# Side-chain replacements in an antibody Fv designed against bacterial thioredoxin

The target is a bacterial thioredoxin: MSVSENKNINKDPNLTSKTLTTDLKSNKAINNKKQEKLPKLIDLGADKCIPCKMMKPILEELKASYAGKLDVEIIDVWENPKEGDKYGISIIPTQIFFDPEGKEFYRHEGFMSKEDILNTFKQKGMKLD

The starting Fv, numbered sequentially along each chain, is: VH: EVQLVESGGGLVQPGGSLRLSCAASGFTYDDYWAHWVRQAPGKGLEWVASIDTDDGDTYYADSVKGRFTISADTSKNTAYLQMNSLRAEDTAVYYCAREDHDYPGFGSMAYWGQGTLVTVSS VL: DIQMTQSPSSLSASVGDRVTITCRASQSTETAAAWYQQKPGKAPKLLIYSNKYLASGVPSRFSGSRSGTDFTLTISSLQPEDFATYYCQQYAINKPDDTTFGQGTKVEIK

Modelled complex:
Amino acid sequence: MSVSENKNINKDPNLTSKTLTTDLKSNKAINNKKQEKLPKLIDLGADKCIPCKMMKPILEELKASYAGKLDVEIIDVWENPKEGDKYGISIIPTQIFFDPEGKEFYRHEGFMSKEDILNTFKQKGMKLD
Amino acid sequence: EVQLVESGGGLVQPGGSLRLSCAASGFTYDDYWAHWVRQAPGKGLEWVASIDTDDGDTYYADSVKGRFTISADTSKNTAYLQMNSLRAEDTAVYYCAREDHDYPGFGSMAYWGQGTLVTVSS
Amino acid sequence: DIQMTQSPSSLSASVGDRVTITCRASQSTETAAAWYQQKPGKAPKLLIYSNKYLASGVPSRFSGSRSGTDFTLTISSLQPEDFATYYCQQYAINKPDDTTFGQGTKVEIK
Repeated sequence: MSVSENKNINKDPNLTSKTLTTDLKSNKAINNKKQEKLPKLIDLGADKCIPCKMMKPILEELKASYAGKLDVEIIDVWENPKEGDKYGISIIPTQIFFDPEGKEFYRHEGFMSKEDILNTFKQKGMKLD
Repeated sequence: EVQLVESGGGLVQPGGSLRLSCAASGFTYDDYWAHWVRQAPGKGLEWVASIDTDDGDTYYADSVKGRFTISADTSKNTAYLQMNSLRAEDTAVYYCAREDHDYPGFGSMAYWGQGTLVTVSS
Repeated sequence: DIQMTQSPSSLSASVGDRVTITCRASQSTETAAAWYQQKPGKAPKLLIYSNKYLASGVPSRFSGSRSGTDFTLTISSLQPEDFATYYCQQYAINKPDDTTFGQGTKVEIK
């Protein structure tokens, strides 16, 4: 989960009293469950950029294979022009690596293989298997 | 070996038209952008137009929008620059250029042709 | 629209000198720079792409860097064959049609 913000997916506009929890009538231990924090990978790129095109299948595979273990976000900076400035990049593709506390610990410019991505997390002490 | 060879330059009167060609060899245009960059005599480089040959999307400098059209014919491995409504200030050497796949990103131009001179004069 | 102001417009230096050429972007945005060398009667030659990466076959005395809106080309020890005009080029990663060249710097050897 999440360096990324959890938006209210449930469409419940009332947040204050955890009013969603009234539907979870079993309010005991399950009300105290916390979302697990996940390491996060952000790839900033664009569909027309050749090494970004090469990254796309890798990122989609990681997103599917490591659901619940790794948060993968793919950002197109041509469709979202301010995202590059927000993350302080000037080269695409760029991969930015976050620990479960949301702290960036590494970034890489250009094409990056699936193996190198996974090893980067492993070398920082994160077991994704 | 990657090579780009421009042709089609020459002398033309103001208001006239020319079509430049950029014949490519050593690669195919189906996975590359083609770019045109010009240089007026004694002046610097000016980007003119680019095309993504994969989907046909085109991009133009403000100075040439509405007058110039970039295109590519992948079956002939050739990019084109159709120049209409030519003006004296369009006088320049016109280069075609291409990026390198080993270099990440959009915009840098690793391969250049020799250039073709366009002179717009009465 | 991003403008690139290249400086100096010309310089003279001796063989062995360290030479620095600067381009300044008008905005602090998602831009990258490339650097080109051009000799009279020849097409430009790519030296540096994406701010700092050396193009294939380019001597290691050439380097590039970025600090904020300033993009720099450095020749660590000028050689006689480095007499040429140098151009920066910016390209914005968030705008496909936003690329411009600097005005050029003519490097003359004393």

All structures and binding effects described here are computed, and none can be taken as fact without an experiment.

## 1. Light-chain S28N and E30L

The first step pairs light-chain S28N with E30L, and the predicted verdict is a gain. Light-chain Glu30 lies against target Gly84 and Asp85 and hydrogen-bonds to their backbone, whereas Leu30 simply rests on Gly84. Removing a negative charge beside an aspartate may outweigh the lost hydrogen bonding. Position 28 has no lasting contact in either form, although its contribution is not isolated. Both replacements enter the template, the best design so far.

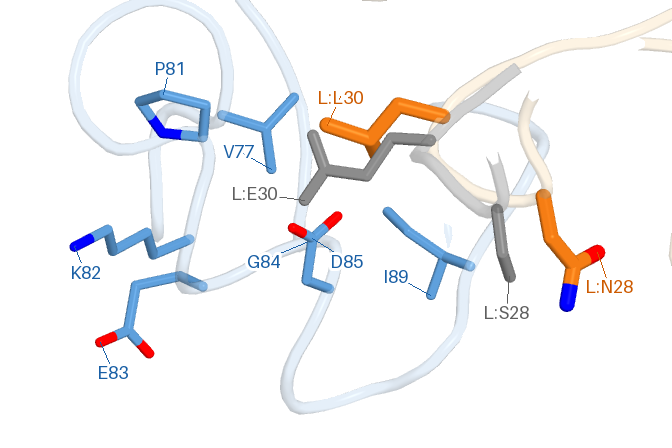
Light-chain E30L and S28N are shown with target Pro81, Gly84 and Asp85, with old side chains gray, new ones orange and target residues blue. Here and below, any dashes link polar atoms that lie close in one sampled model; the discussion ignores those that don't recur across predictions.

## 2. Heavy-chain Y103E and light-chain T29E

Per the model, heavy-chain Y103E with light-chain T29E probably impairs recognition severely. In the template, light-chain Thr29 hydrogen-bonds to target Asp85, while heavy-chain Tyr103 has no stable partner. The variant cannot be placed reliably on the target, so repulsion between the new Glu29 and that aspartate is only a plausible cause. The template is unchanged.

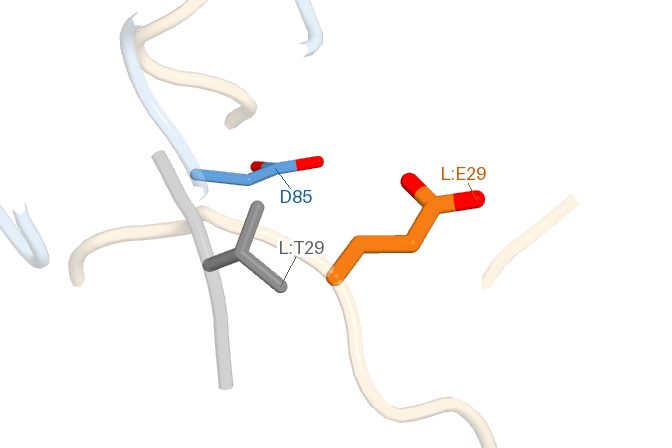
Light-chain T29E is shown with target Asp85.

## 3. Light-chain T31I and A32S

With light-chain T31I and A32S, the modelled interface is likely better than the template's. Position 31 only grazes target Ser90, before and after. Light-chain Ala32 also grazes it, but Ser32 hydrogen-bonds to its backbone. A hydroxyl that adds a polar contact with little bulk seems the likelier source of the gain, and both replacements are carried forward.

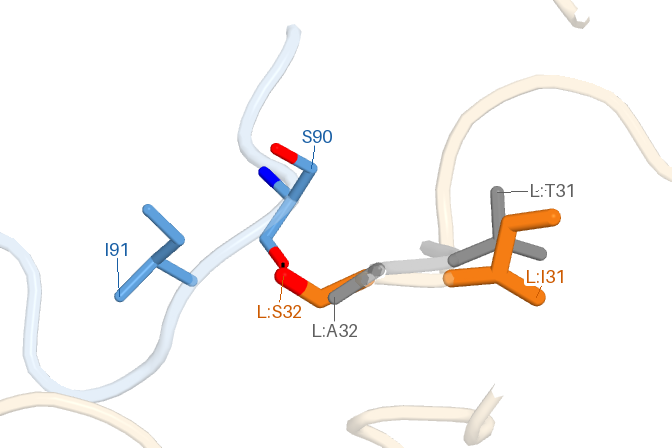
Light-chain A32S and T31I are shown with target Ser90 and Ile91.

## 4. Heavy-chain F106Y and light-chain Y53F

In silico, affinity declines with heavy-chain F106Y and light-chain Y53F. Without its hydroxyl, light-chain residue 53 loses a hydrogen bond to target Glu109 and lies against Ile91 instead. Heavy-chain residue 106 keeps its contact with target Trp78 but leaves Cys49. The backbone hydrogen bond between heavy-chain Gly105 and target Ile92 is among further losses. Either replacement could be responsible, and neither is kept.

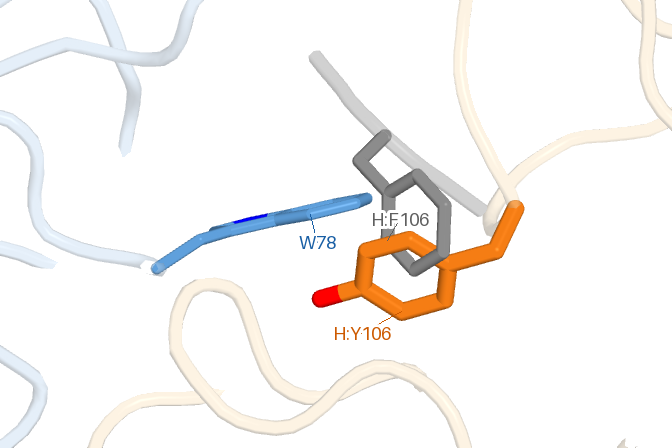
Heavy-chain F106Y is shown with target Trp78, the old binder superimposed on the new pose.

## 5. Light-chain T29K and S32A

Light-chain T29K and S32A make predicted binding weaker. Each removes a hydrogen bond, one to target Asp85 and the other to the backbone of target Ser90. Lysine could in principle pair with the aspartate, yet it finds no steady partner, suggesting that threonine's short reach suits this site. Light-chain Asn51 and Ile93 also lose hydrogen bonds to the target. The template stands.

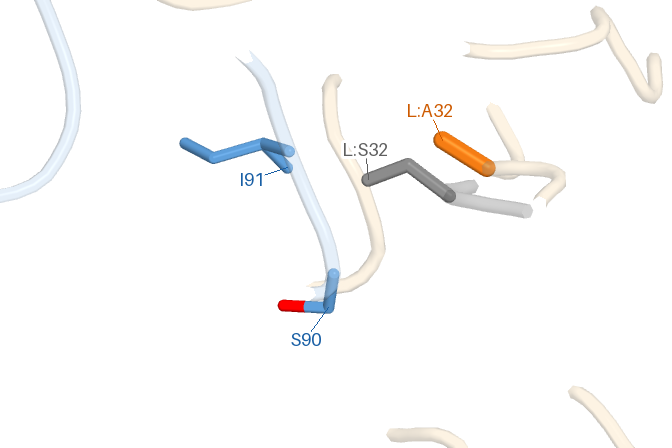
Light-chain S32A is shown with target Ser90 and Ile91.

## 6. Heavy-chain Y32E and Y59A

For heavy-chain Y32E with Y59A, the computed verdict is a large loss. Heavy-chain Tyr32 only brushes target Ile50, and Tyr59 only brushes target Lys48 and Trp78. These faint contacts do not explain the result, and the variant yields no trustworthy pose. The rings may support the binder's own loops, and both stay in the template.

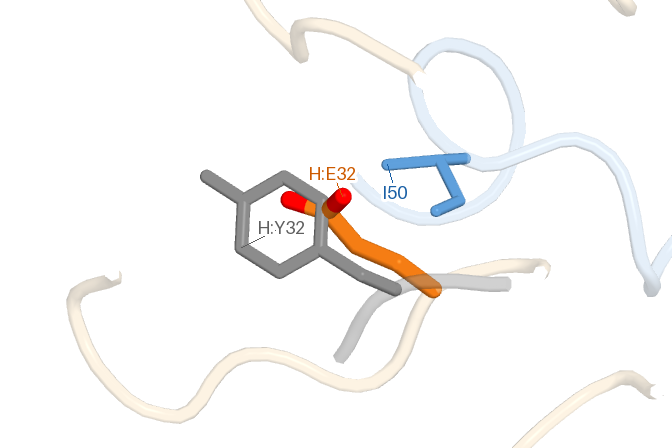
Heavy-chain Y32E is shown with target Ile50, the variant superimposed on the earlier design's pose.

## 7. Heavy-chain Y103I and light-chain S32A

According to the model, heavy-chain Y103I with light-chain S32A probably impairs recognition. The isoleucine skims target Pro51, as the tyrosine does. The alanine again forfeits the hydrogen bond to target Ser90, and a new bond from the backbone of light-chain Asn94 to target Trp78 apparently fails to compensate. Two losses now share S32A, which points to the serine's value without isolating it. Both replacements are dropped.

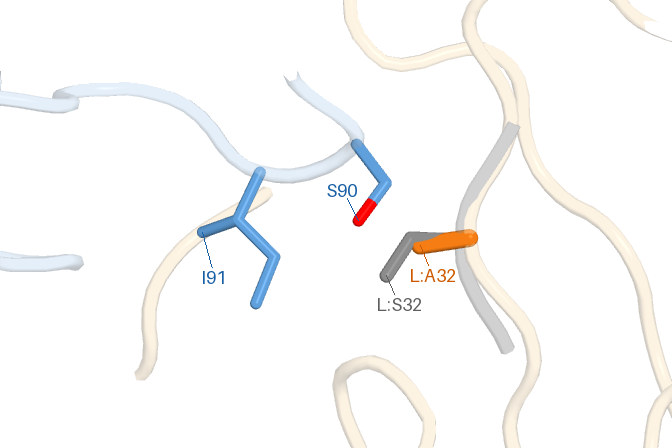
Target Ser90 and Ile91 are drawn alongside light-chain S32A.

## 8. Heavy-chain D31L and Y59R, light-chain N51S

The predicted interface with heavy-chain D31L and Y59R and light-chain N51S is likely worse than the template's. Heavy-chain Leu31 gains packing against target Ile50 and Lys53, but Arg59 lacks even the tyrosine's marginal contacts. Light-chain residue 51 loses its hydrogen bond to target Ser90, and light-chain Ile93 its backbone bond to target Trp78. The added packing seems not to repay these losses, so the template is retained.

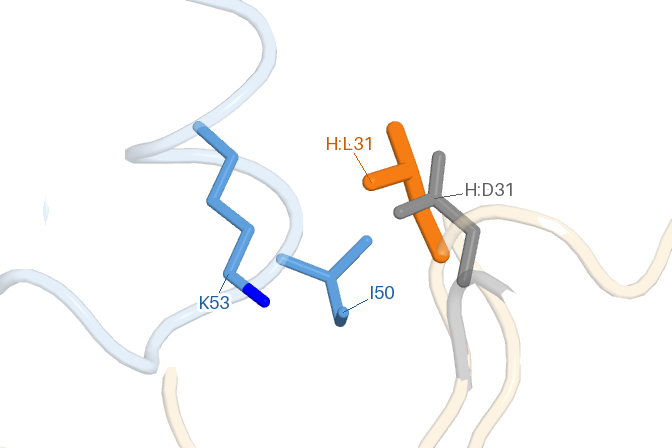
Heavy-chain D31L is shown with target Ile50 and Lys53.

## 9. Heavy-chain Y103R and light-chain N94M

Computed affinity falls sharply with heavy-chain Y103R and light-chain N94M. Heavy-chain residue 103 remains at the fringe of target Pro51. Light-chain Asn94 sits against target Val77 and Trp78, whereas Met94 moves to target Pro81, which light-chain Leu30 no longer contacts. The longer side chain may disturb this patch, though the arginine could share the blame. Neither is adopted.

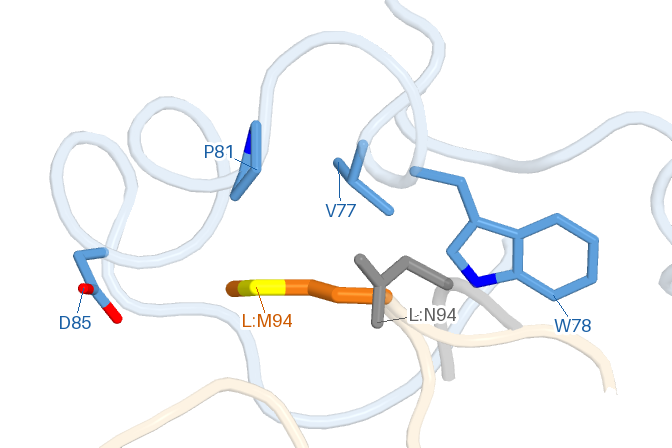
Light-chain N94M is shown with target Val77, Trp78 and Pro81, the old binder superimposed on the new pose.

## 10. Light-chain L30N and P96I

Light-chain L30N and P96I are expected to weaken binding. In this template, light-chain Leu30 covers target Pro81, Gly84 and Asp85, while the polar Asn30 reaches only Gly84. Light-chain Ile96 preserves the contact with target Trp78 but lacks proline's backbone constraint, and light-chain Asn51 loses its bond to target Ser90. Thinner packing or a looser loop could explain the decline. The template is unchanged.

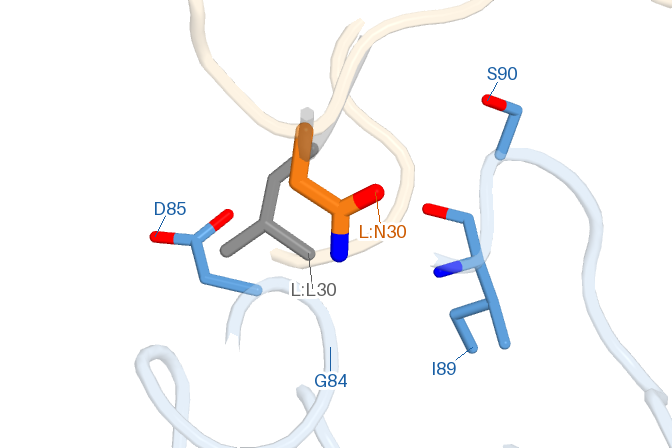
Light-chain L30N is shown with target Gly84 and Asp85, the old binder superimposed on the new pose.

## 11. Heavy-chain Y103D and P104R

Heavy-chain Y103D with P104R returns a predicted gain. The old residues merely skirt target Pro51, Glu109 and Gly110. Heavy-chain Asp103 now lies against target Phe111, their backbones hydrogen-bonded, and Arg104 bonds to the backbone of target Glu109, while heavy-chain Gly105 loses its bond to target Ile92. Because the new bonds involve backbone, loop placement may matter more than charge pairing. Both replacements join the template.

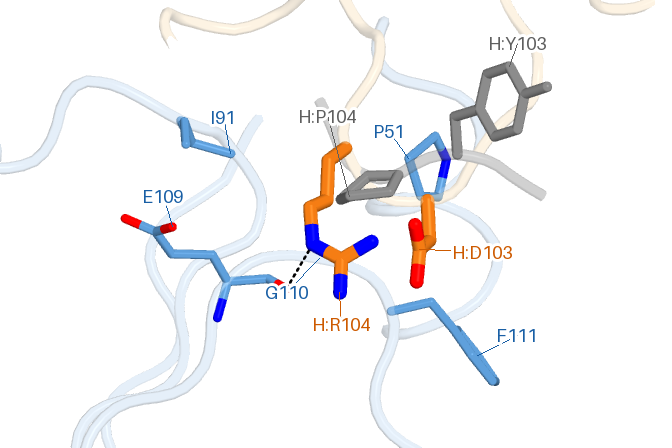
Heavy-chain P104R and Y103D are shown with target Pro51, Glu109, Gly110 and Phe111.

## 12. Heavy-chain H101Y, G105S and F106Y

Per the model, heavy-chain H101Y, G105S and F106Y probably leave recognition about the same. Heavy-chain Tyr106 retains the phenylalanine's packing on target Cys49, Trp78 and Ile92 and adds a backbone hydrogen bond with Ile92, while Ser105 comes into light contact nearby. Heavy-chain Asp52 also gains a salt bridge to target Lys53. However, heavy-chain Asp103 and Arg104 lose their new bonds, and residue 101 its slight contact with target Ile50. The changes appear to cancel, and the template stays.

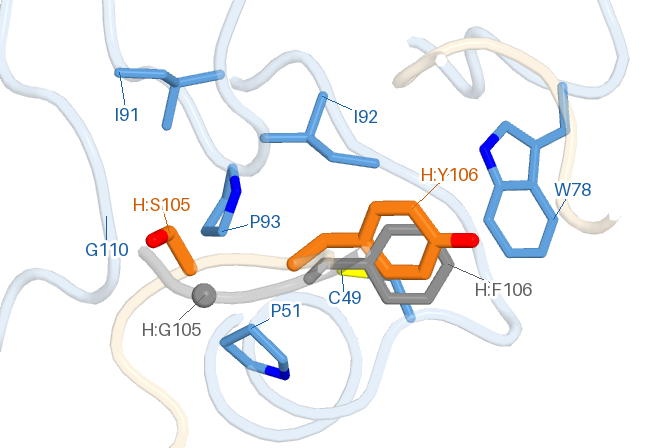
Heavy-chain F106Y and G105S are shown with target Cys49, Pro51, Trp78 and Ile92.

## 13. Heavy-chain D54E and light-chain L30Y

With heavy-chain D54E and light-chain L30Y, the modelled interface is likely far worse than the template's. The local contacts do not explain this: the glutamate preserves the salt bridge to target Lys53, and the tyrosine covers target Pro81 and Gly84 and adds Asp85. Elsewhere, heavy-chain Arg104 loses its bond to target Glu109 and light-chain Asn94 its packing on target Trp78, so the larger side chains may shift the fit. Both are discarded.

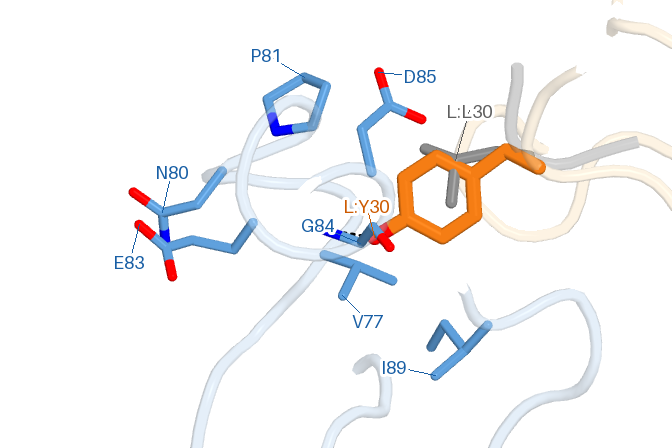
Light-chain L30Y is shown with target Pro81, Gly84 and Asp85.

## 14. Heavy-chain G105S and F106Y, light-chain N28S

Heavy-chain G105S and F106Y with light-chain N28S make predicted binding stronger. As in step 12, heavy-chain Tyr106 adds a backbone bond with target Ile92, Ser105 brushes the surrounding surface, and heavy-chain Trp33 gains contact with target Ile50, while the bonds from step 11 are lost. This variant differs from that of step 12 only in keeping heavy-chain His101 and restoring light-chain Ser28. Since the latter has no lasting target contact, the histidine more plausibly explains the difference. All three replacements are kept.

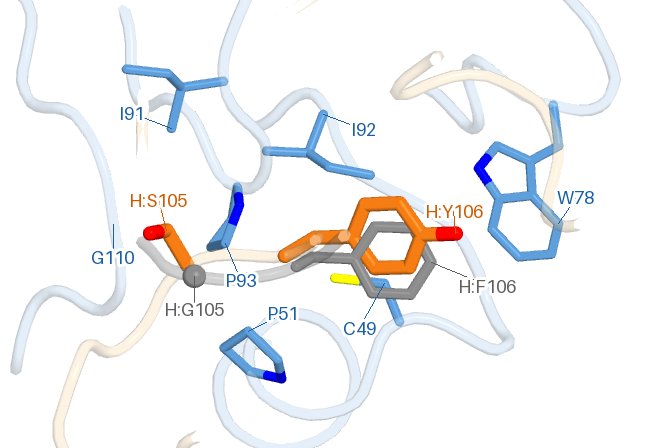
Heavy-chain F106Y and G105S are shown with target Cys49, Trp78, Ile92 and Pro93.

## What the predictions favor

The design from step 14 is the best overall and is predicted to bind far better than the starting Fv. It carries heavy-chain Y103D, P104R, G105S and F106Y and light-chain E30L, T31I and A32S.

Its sequence is: VH: EVQLVESGGGLVQPGGSLRLSCAASGFTYDDYWAHWVRQAPGKGLEWVASIDTDDGDTYYADSVKGRFTISADTSKNTAYLQMNSLRAEDTAVYYCAREDHDDRSYGSMAYWGQGTLVTVSS VL: DIQMTQSPSSLSASVGDRVTITCRASQSTLISAAWYQQKPGKAPKLLIYSNKYLASGVPSRFSGSRSGTDFTLTISSLQPEDFATYYCQQYAINKPDDTTFGQGTKVEIK

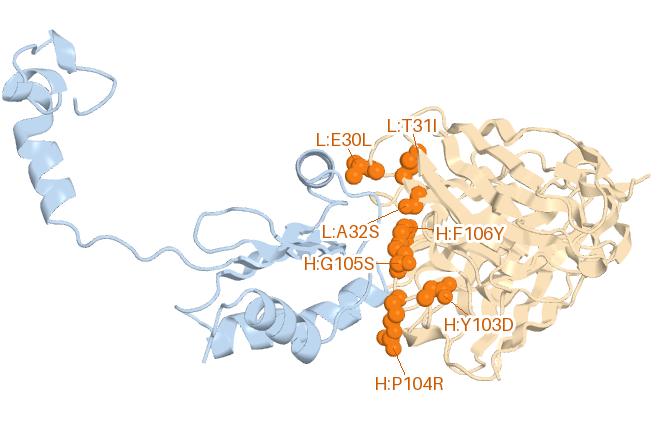
The final complex is shown with the target pale blue, the binder pale orange and side chains that differ from the start as orange spheres.

On the heavy chain, the predictions favor aromatic packing flanked by acidic residues. Trp33 and Tyr106 cover target Trp78 and its neighbors, while Asp52, Asp55 and Asp57 pair with target Lys48, and Asp54 with target Lys53. The third heavy-chain loop adds backbone hydrogen bonds, from Arg104 to target Phe111 and from Tyr106 to target Ile92 in the final model. That tyrosine features in a gain only alongside Ser105 and His101.

On the light chain, they favor leucine at position 30, against target Pro81 and Gly84, and small hydroxyl residues at 29 and 32, for target Asp85 and Ser90. Lys52 and Tyr53 provide polar partners for target Glu109. Ile93 covers target residues 89 to 92, and the compact Asn94 and Pro96 meet target Val77 and Trp78.

The predictions argue against a charge at light-chain 29, a polar or bulky residue at 30, methionine at 94, and removal of the hydroxyls at 32 and 53. They also discourage replacing heavy-chain Tyr32 and Tyr59, however marginal their contacts look. Every step combines replacements, so these preferences remain inferences about individual positions.